# Fitting a nanobody to a HigA antidote protein

The site on this target, a bacterial addiction module antidote protein of the HigA family, poses a problem of mixed chemistry. Its helices present leucine, isoleucine and phenylalanine beside acidic and amide side chains, so a binder has to cover greasy surface without stranding the polar groups next to it.

Target sequence: MDKELADIHPGEILFEDFLKPMNLSAYKLAKDTKIDPKRISDIVHGRRAISVDTALRFSQYFGNSAEFWLNIQNHFDLEQKKKELKKELKEIRRFIPIEKAS

Starting nanobody (VHH): QVKLQESGGGLVQPGESLTLSCAVSVRLLIPNSMGWYRQAPGKQREMVASISDGGSTNYLDSVKGRFTVSRDNTKNTVKLQMNSLKPEDTAIYYCNARLDLFGSVLEYWGQGTQVTVSS

The two are predicted to dock like this:
Amino acid sequence: MDKELADIHPGEILFEDFLKPMNLSAYKLAKDTKIDPKRISDIVHGRRAISVDTALRFSQYFGNSAEFWLNIQNHFDLEQKKKELKKELKEIRRFIPIEKAS
Amino acid sequence: QVKLQESGGGLVQPGESLTLSCAVSVRLLIPNSMGWYRQAPGKQREMVASISDGGSTNYLDSVKGRFTVSRDNTKNTVKLQMNSLKPEDTAIYYCNARLDLFGSVLEYWGQGTQVTVSS
């Protein structure tokens, strides 16, 4: 469940589970949070990440935590980067501490 | 704000039945758990019934066999069928939904619906 949700851009979550059910336009969200409407449009369409500044403004506006927005963004970014770096990460050897003295 | 909408409460006589219903206005943030709590005057809120997204249920002992919780994951609704109602079931019933998302818990509560079983 958490992994599948991390494949969905946070802007889609914003649109589908916040804006649509509240009959709230992206333009009104931008106006009420004092965020540039272009930035809100970019977030909704998956072209822009939710920054700390935006997460704080959304938290104040919607009443959930800023950590909610940042966690869904962070997990989305992590999952996308794991896919991009799959080969490169396999080439990094795990550090193994030397601990046995026998 | 995303909110739960309860319906189905009312005034009934002992032995009668009621069905409570609750919808969550979400499409992507599907709750891991939905359920019902109740609070009678002067008492603490208590869990009545819960149901996971996989269908596992849990019930308050005093309602087992009389109440049935069910869930429609496509509509994100949860229902509580309350049979053989007793005066001690009188309370405000609250819908609850919980989602554990990447170590953060989202919890949604309804505003409550009154169930009154006459004595």

Numbering runs sequentially along each chain and follows no antibody scheme. The target–binder complexes are computer models, and every binding outcome is a prediction drawn from them, not a measurement.

At the start, the binder's CDR1 loop lies against the target's Ile13, Asp17 and their neighbors, while CDR3 reaches the target's Leu5, Phe68 and Asn71. Each mutant is made from, and compared with, the working design, the best one so far.

## p.Ser104Thr

Binder Ser104, in CDR3, hydrogen-bonds to target Asn71. The complex bearing p.Ser104Thr is predicted to be far looser than with the working design. No reliable pose emerges. Threonine keeps the hydroxyl, so its extra methyl may be the obstacle.

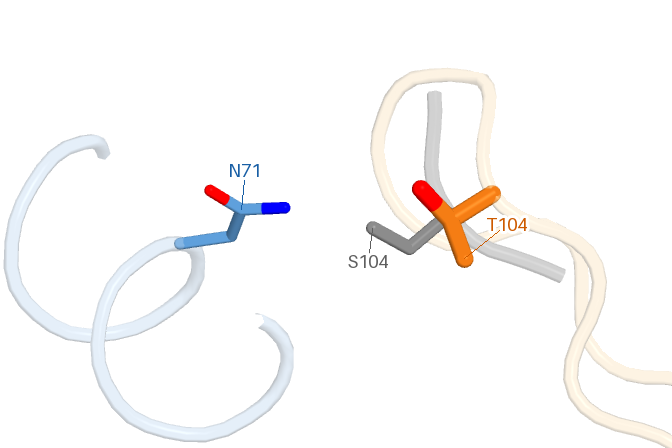
p.Ser104Thr overlaid on the working design's pose near target Asn71, with the old side chain gray, the new one orange and target residues blue. Dashes in these pictures mark polar contacts in a single prediction; some don't hold up in repeat predictions, and the text doesn't count them.

## p.Asp100Glu

Binder Asp100, in CDR3, only grazes target Asp2.

log: mut=p.Asp100Glu vs ref=working design -> predicted better.

Glu100 has no lasting contact with the target. The longer side chain might move its negative charge away from target Asp2, but the contacts do not establish a reason. The mutation is carried forward.

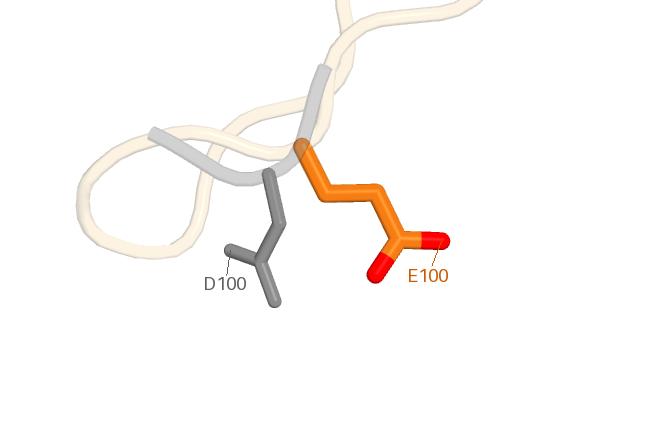
p.Asp100Glu, with no target residue near enough to draw.

## p.Leu106Phe

Binder Leu106, in CDR3, rests against target Asn64 and Phe68. What p.Leu106Phe does in the model is sharply reduce binding. The mutant finds no dependable placement, suggesting that a hydrophobic ring is not in itself enough here.

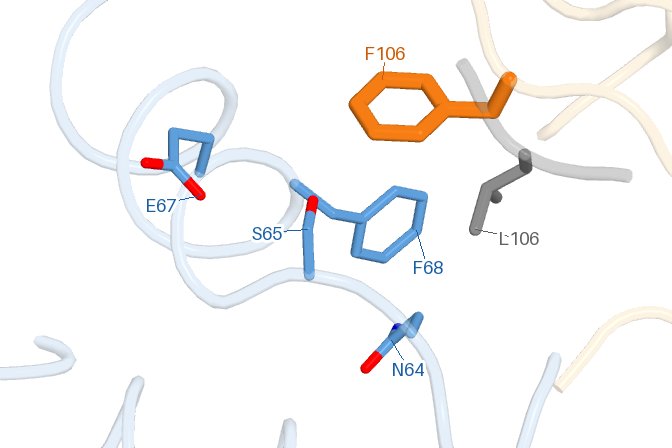
p.Leu106Phe beside target Asn64, Ser65, Glu67 and Phe68.

## p.Ser104Ile

In the working design, binder Ser104 touches target Phe68 as well as bonding to target Asn71. The thing to know about p.Ser104Ile is that it is predicted to weaken the interaction greatly. Its pose is uncertain. Isoleucine loses the hydroxyl and, like threonine, branches at the beta carbon, which may crowd the loop.

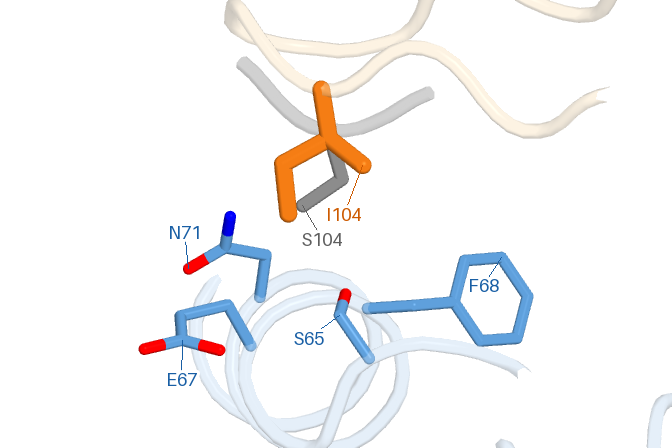
p.Ser104Ile overlaid on the working design's pose, near target Ser65, Glu67, Phe68 and Asn71.

## p.Arg27His

Binder Arg27, in CDR1, makes a backbone hydrogen bond to target Asp17. With p.Arg27His, the modeled complex is much looser than with the working design, and no trustworthy pose is found. Histidine is shorter and mostly neutral, perhaps a poor substitute for a cation beside an acidic helix.

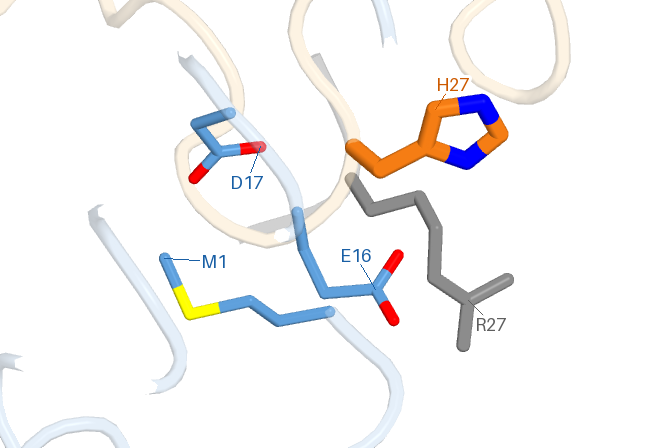
p.Arg27His beside target Met1, Glu16 and Asp17.

## p.Arg27Phe

This mutation puts a nonpolar ring in place of binder Arg27, whose backbone bonds to target Asp17.

log: mut=p.Arg27Phe vs ref=working design -> predicted far worse.

The binder cannot be placed with confidence. Phenylalanine could make the same backbone bond, so the loss probably traces to the side chain.

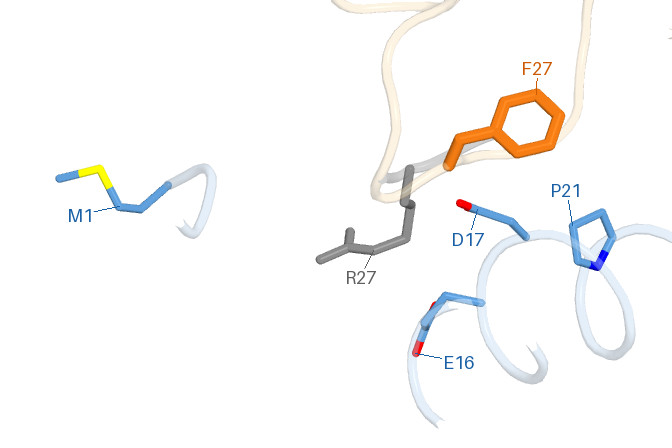
p.Arg27Phe beside target Met1, Glu16, Asp17 and Pro21.

## p.Leu101Thr

Binder Leu101, in CDR3, lies against target Leu5. Basically, p.Leu101Thr cuts predicted binding steeply. No firm pose results. Threonine is shorter and more polar, and probably covers this hydrophobic surface poorly.

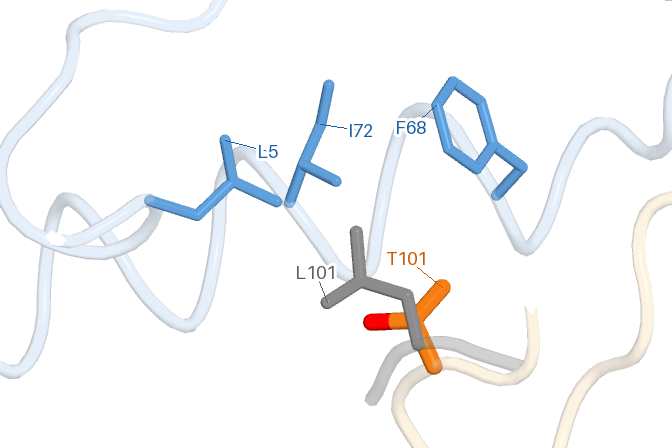
p.Leu101Thr overlaid on the working design's pose, near target Leu5, Phe68 and Ile72.

## p.Arg27Trp

Here the largest aromatic side chain replaces binder Arg27, with its backbone bond to target Asp17. The point about p.Arg27Trp is that it greatly weakens the computed interaction. The pose is unresolved, and bulk apparently cannot stand in for arginine's charge or flexibility.

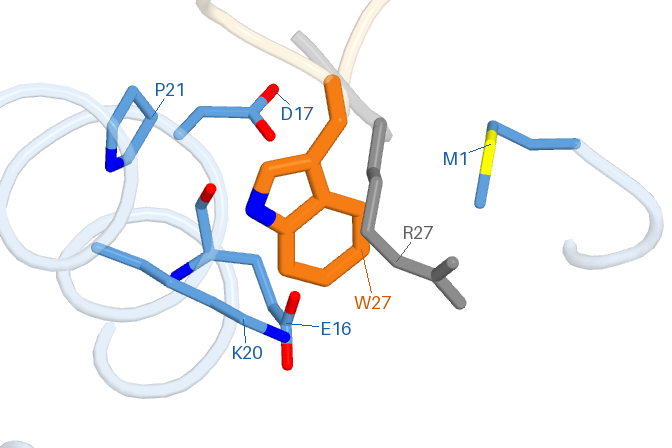
p.Arg27Trp overlaid on the working design's pose, near target Met1, Glu16, Asp17, Lys20 and Pro21.

## p.Val26Thr

Binder Val26, in CDR1, sits against target Asp17. The complex carrying p.Val26Thr is expected to be far looser than with the working design. It has no convincing pose. The two side chains are nearly the same shape, so the cost may lie in trading a methyl for a water-seeking hydroxyl.

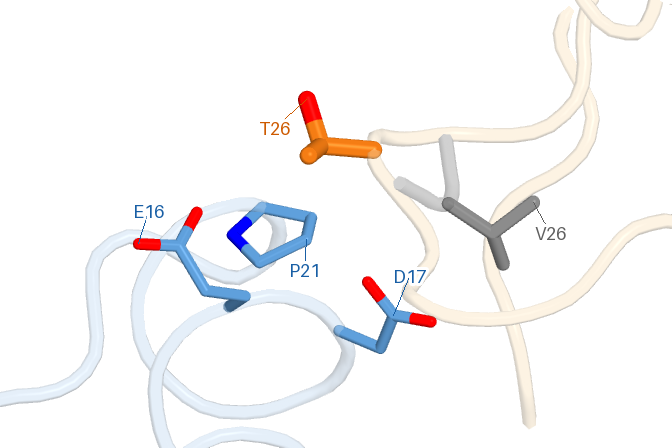
p.Val26Thr overlaid on the working design's pose, near target Glu16, Asp17 and Pro21.

## p.Arg27Pro

This mutation alters the main chain at binder Arg27, the part that bonds to target Asp17.

log: mut=p.Arg27Pro vs ref=working design -> predicted far worse.

The model settles on no reliable arrangement. Like the other replacements here, proline gives up the positive charge. It also removes the backbone NH and restricts the loop, which may add to the cost.

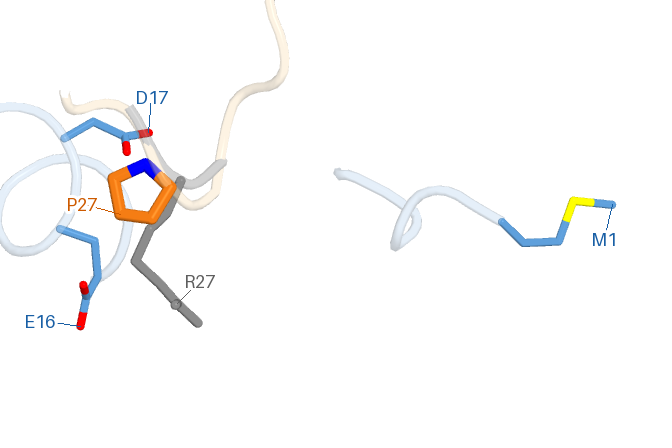
p.Arg27Pro beside target Met1, Glu16 and Asp17.

## p.Ser52Thr and p.Leu106Tyr

Binder Ser52, in CDR2, has no persistent target contact, while binder Leu106 touches target Asn64 and Phe68. What the pair does is boost predicted binding, and both mutations are carried forward.

Thr52 also stays clear of the target, and Tyr106 lies against target Phe68. Binder Leu101 gains contact with target Ile72 and a backbone hydrogen bond to target Asn71, and the backbone of binder Phe102 bonds to target Asp2. Binder Lys3, Leu29 and Ile30 lose their respective contacts with target Asp17, Phe18 and Met1.

Since phenylalanine fared badly at 106, tyrosine's hydroxyl may matter on this partly polar surface. Neither mutation is tested alone, however, so neither can take the credit.

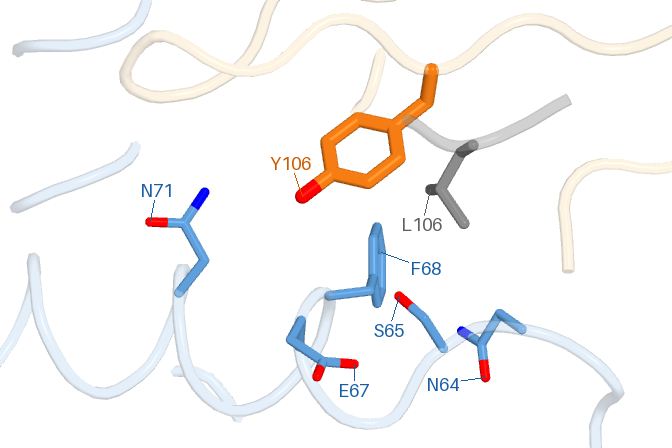
p.Leu106Tyr beside target Asn64, Ser65, Glu67, Phe68 and Asn71.

## p.Tyr106Gln

Binder Tyr106 leans on target Phe68. The thing to know about p.Tyr106Gln is that it severely weakens the modeled interaction. No credible pose remains. Polarity without a ring seems to serve as poorly as a ring without polarity, although nonpolar leucine was workable.

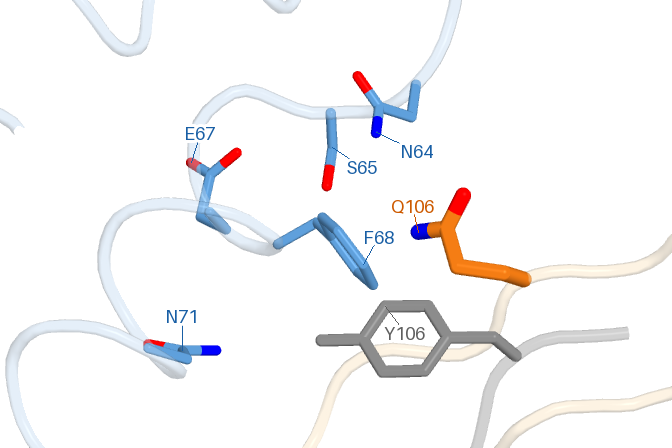
p.Tyr106Gln beside target Asn64, Ser65, Glu67, Phe68 and Asn71.

## p.Leu101His

Binder Leu101 now touches target Ile72 and bonds through its backbone to target Asn71. The p.Leu101His complex is predicted to be much looser than that of the working design, and its geometry is uncertain. As with threonine, a polar side chain probably suits this greasy patch badly.

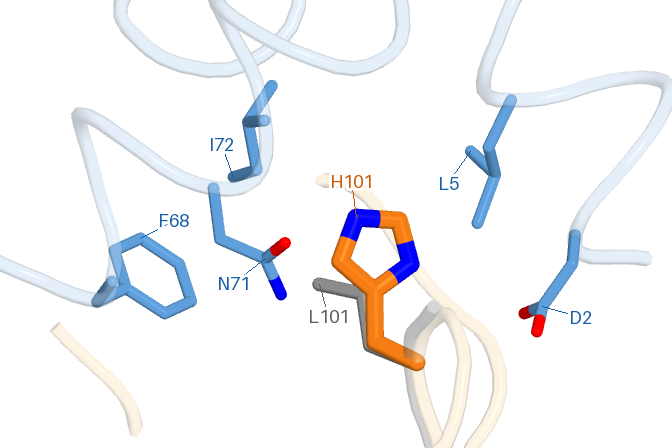
p.Leu101His overlaid on the working design's pose, near target Asp2, Leu5, Phe68, Asn71 and Ile72.

## p.Leu28Met

Binder Leu28, in CDR1, nestles among target Ile8, Glu12, Ile13 and Glu16, with a backbone hydrogen bond to target Asp17.

log: mut=p.Leu28Met vs ref=working design -> predicted far worse.

Met28 keeps all of this and also presses on target Asp17, while binder Leu101 regains target Leu5. However, binder Val26 loses target Asp17, and binder Phe102 loses both its packing and its bond with target Asp2. The local contacts do not explain so large a drop, though the losses elsewhere may contribute.

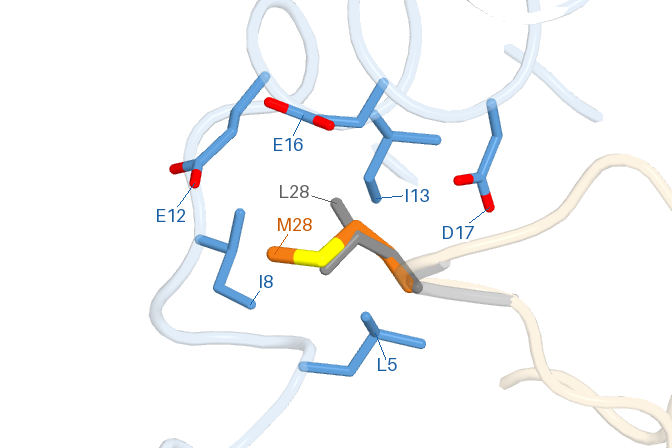
p.Leu28Met among target Leu5, Ile8, Glu12, Ile13, Glu16 and Asp17.

## p.Leu28Tyr

The same binder Leu28 contacts target Ile8, Glu12, Ile13, Glu16 and Asp17. What p.Leu28Tyr does is improve predicted binding, and the mutant becomes the working design.

Tyr28 keeps those contacts, adds packing against target Leu5 and Asp17, and hydrogen-bonds to target Glu12. In the binder framework, Gln1 forms a backbone-to-backbone bond with target Phe62, Val2 meets target Phe18, and Lys3 bonds to the backbone of target Pro21. Binder Leu29 loses target Leu5, and binder Leu101 loses its bond to target Asn71. Tyrosine plausibly suits this spot because its ring covers nonpolar surface while its hydroxyl can satisfy an acid, a combination that leucine and methionine lack.

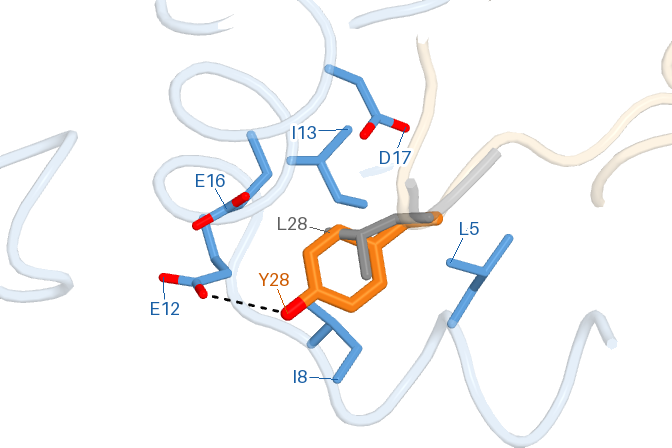
p.Leu28Tyr among target Leu5, Ile8, Glu12, Ile13, Glu16 and Asp17.

## p.Asn32Asp

Binder Asn32, in CDR1, just brushes target Met1. The thing to know about p.Asn32Asp is that it leaves the predicted interaction about as it was. Asp32 makes no sustained contact, so the position is probably too peripheral for this change to matter. The working design keeps Asn32.

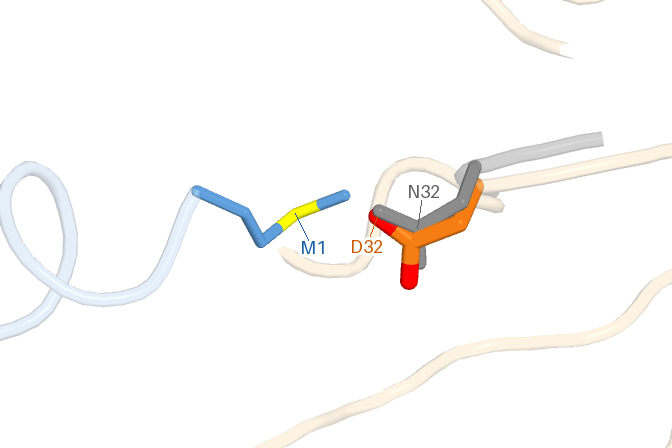
p.Asn32Asp near target Met1.

## p.Leu101Pro

Binder Leu101 rests on target Leu5 and Ile72. With p.Leu101Pro, the complex is predicted to be looser than with the working design.

Pro101 touches target Phe68 instead. Binder Leu29 picks up target Leu5, binder Ser104 meets target Phe68, and the backbone of binder Phe102 bonds to target Asn71. Meanwhile binder Gln1 loses its bond to target Phe62, binder Lys3 its bond to target Pro21, and binder Ser25 its contact with that proline. Being nonpolar may be why proline costs less than threonine or histidine, but it seems to lack leucine's reach.

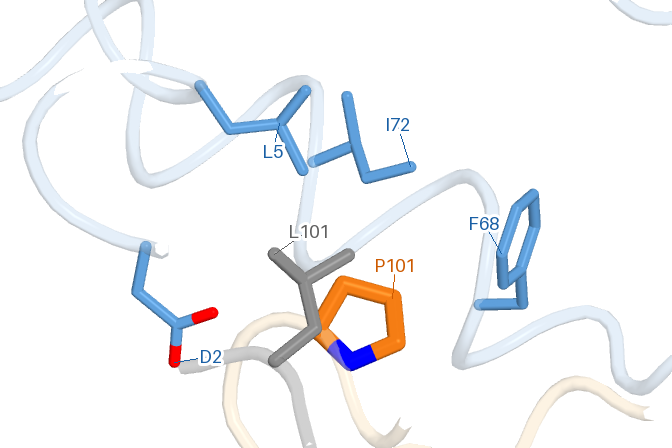
p.Leu101Pro near target Asp2, Leu5, Phe68 and Ile72.

## p.Tyr108Val

Binder Tyr108, in CDR3, makes only glancing contact with target Phe68.

log: mut=p.Tyr108Val vs ref=working design -> predicted worse.

Val108 has no stable target contact. Binder Leu101 gains target Ile13, and binder Ser104 engages target Phe68 and Asn71. Binder Leu29 loses target Ile13, however, and binder Gln1 and Lys3 lose their hydrogen bonds to the target. Tyr108 may act indirectly, by supporting the binder's own shape.

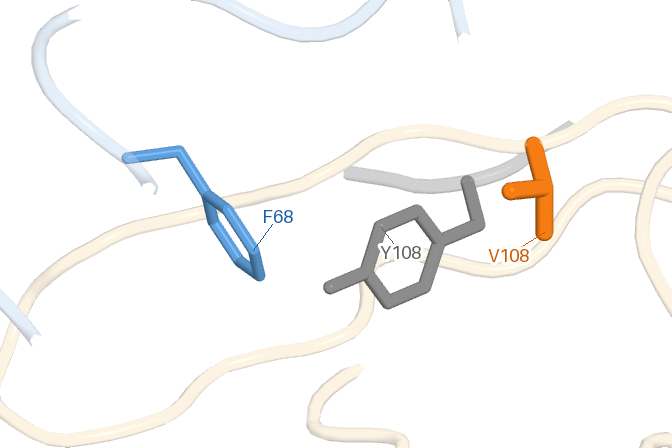
p.Tyr108Val near target Phe68.

## p.Tyr28His and p.Leu29Val

Binder Tyr28 spans target Leu5, Ile8, Glu12, Ile13, Glu16 and Asp17, hydrogen-bonding to Glu12. Binder Leu29 covers target Ile13, Asp17, Phe18 and Phe68, and both binder backbones bond to target Asp17. What the pair does is drastically reduce predicted binding. No dependable pose is obtained. Both side chains shrink and may leave the surface underfilled, but their effects cannot be separated.

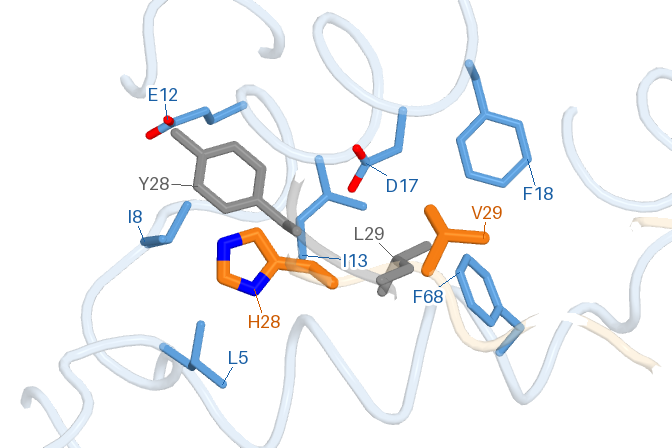
p.Tyr28His and p.Leu29Val among target Leu5, Ile8, Glu12, Ile13, Asp17, Phe18 and Phe68.

## The resulting design

The best design overall carries p.Leu28Tyr, p.Ser52Thr, p.Asp100Glu and p.Leu106Tyr. It is predicted to bind far better than the starting nanobody, with moderate confidence in the modeled interface.

Final sequence: QVKLQESGGGLVQPGESLTLSCAVSVRYLIPNSMGWYRQAPGKQREMVASITDGGSTNYLDSVKGRFTVSRDNTKNTVKLQMNSLKPEDTAIYYCNARLELFGSVYEYWGQGTQVTVSS

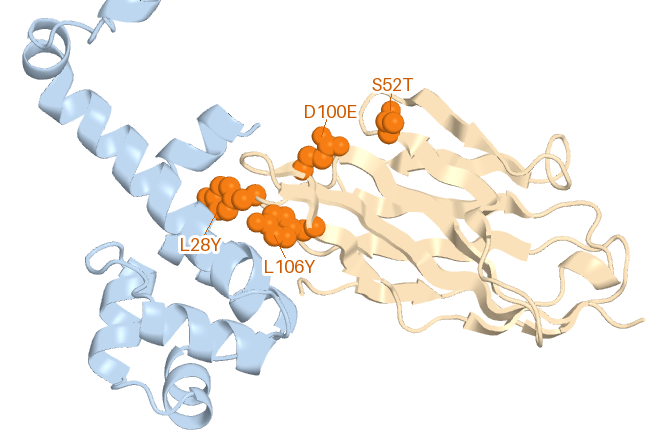
The whole final complex, with the target pale blue, the binder pale orange and side chains that differ from the start as orange spheres.

## What this target wants from a binder

In CDR1, the predictions favor backbone hydrogen bonds from binder positions 27 to 29 to target Asp17. They favor nonpolar valine at 26 and arginine at 27, which forms a salt bridge with target Glu16 in the final model. Tyrosine at 28 supplies both packing and a bond to target Glu12, while leucine at 29 covers target Ile13, Phe18 and Phe68. The binder's N-terminal framework extends the interface to target Phe18, Pro21 and Phe62.

In CDR3, they favor leucine at 101 against target Leu5 and Ile72, and small serine at 104, although it has no steady contact in the final model. Binder Phe102, never varied, lies broadly across target Asp2, Leu5, Ala6, Asn71, Ile72 and His75. Tyrosine at 106, introduced together with Thr52, ends up against target Phe68 and hydrogen-bonded to target Asn71. Glutamate at 100 and tyrosine at 108 are preferred despite little direct contact.

The predictions argue against rings in place of binder Arg27, polar side chains at 26 or 101, proline at 101, beta branching at 104, methionine at 28, phenylalanine or glutamine at 106, and shrinking 28 and 29 together. Even conservative swaps can be costly in these models, which favor nonpolar side chains over the target's greasy patches and polar tips where they can reach its acids and amides.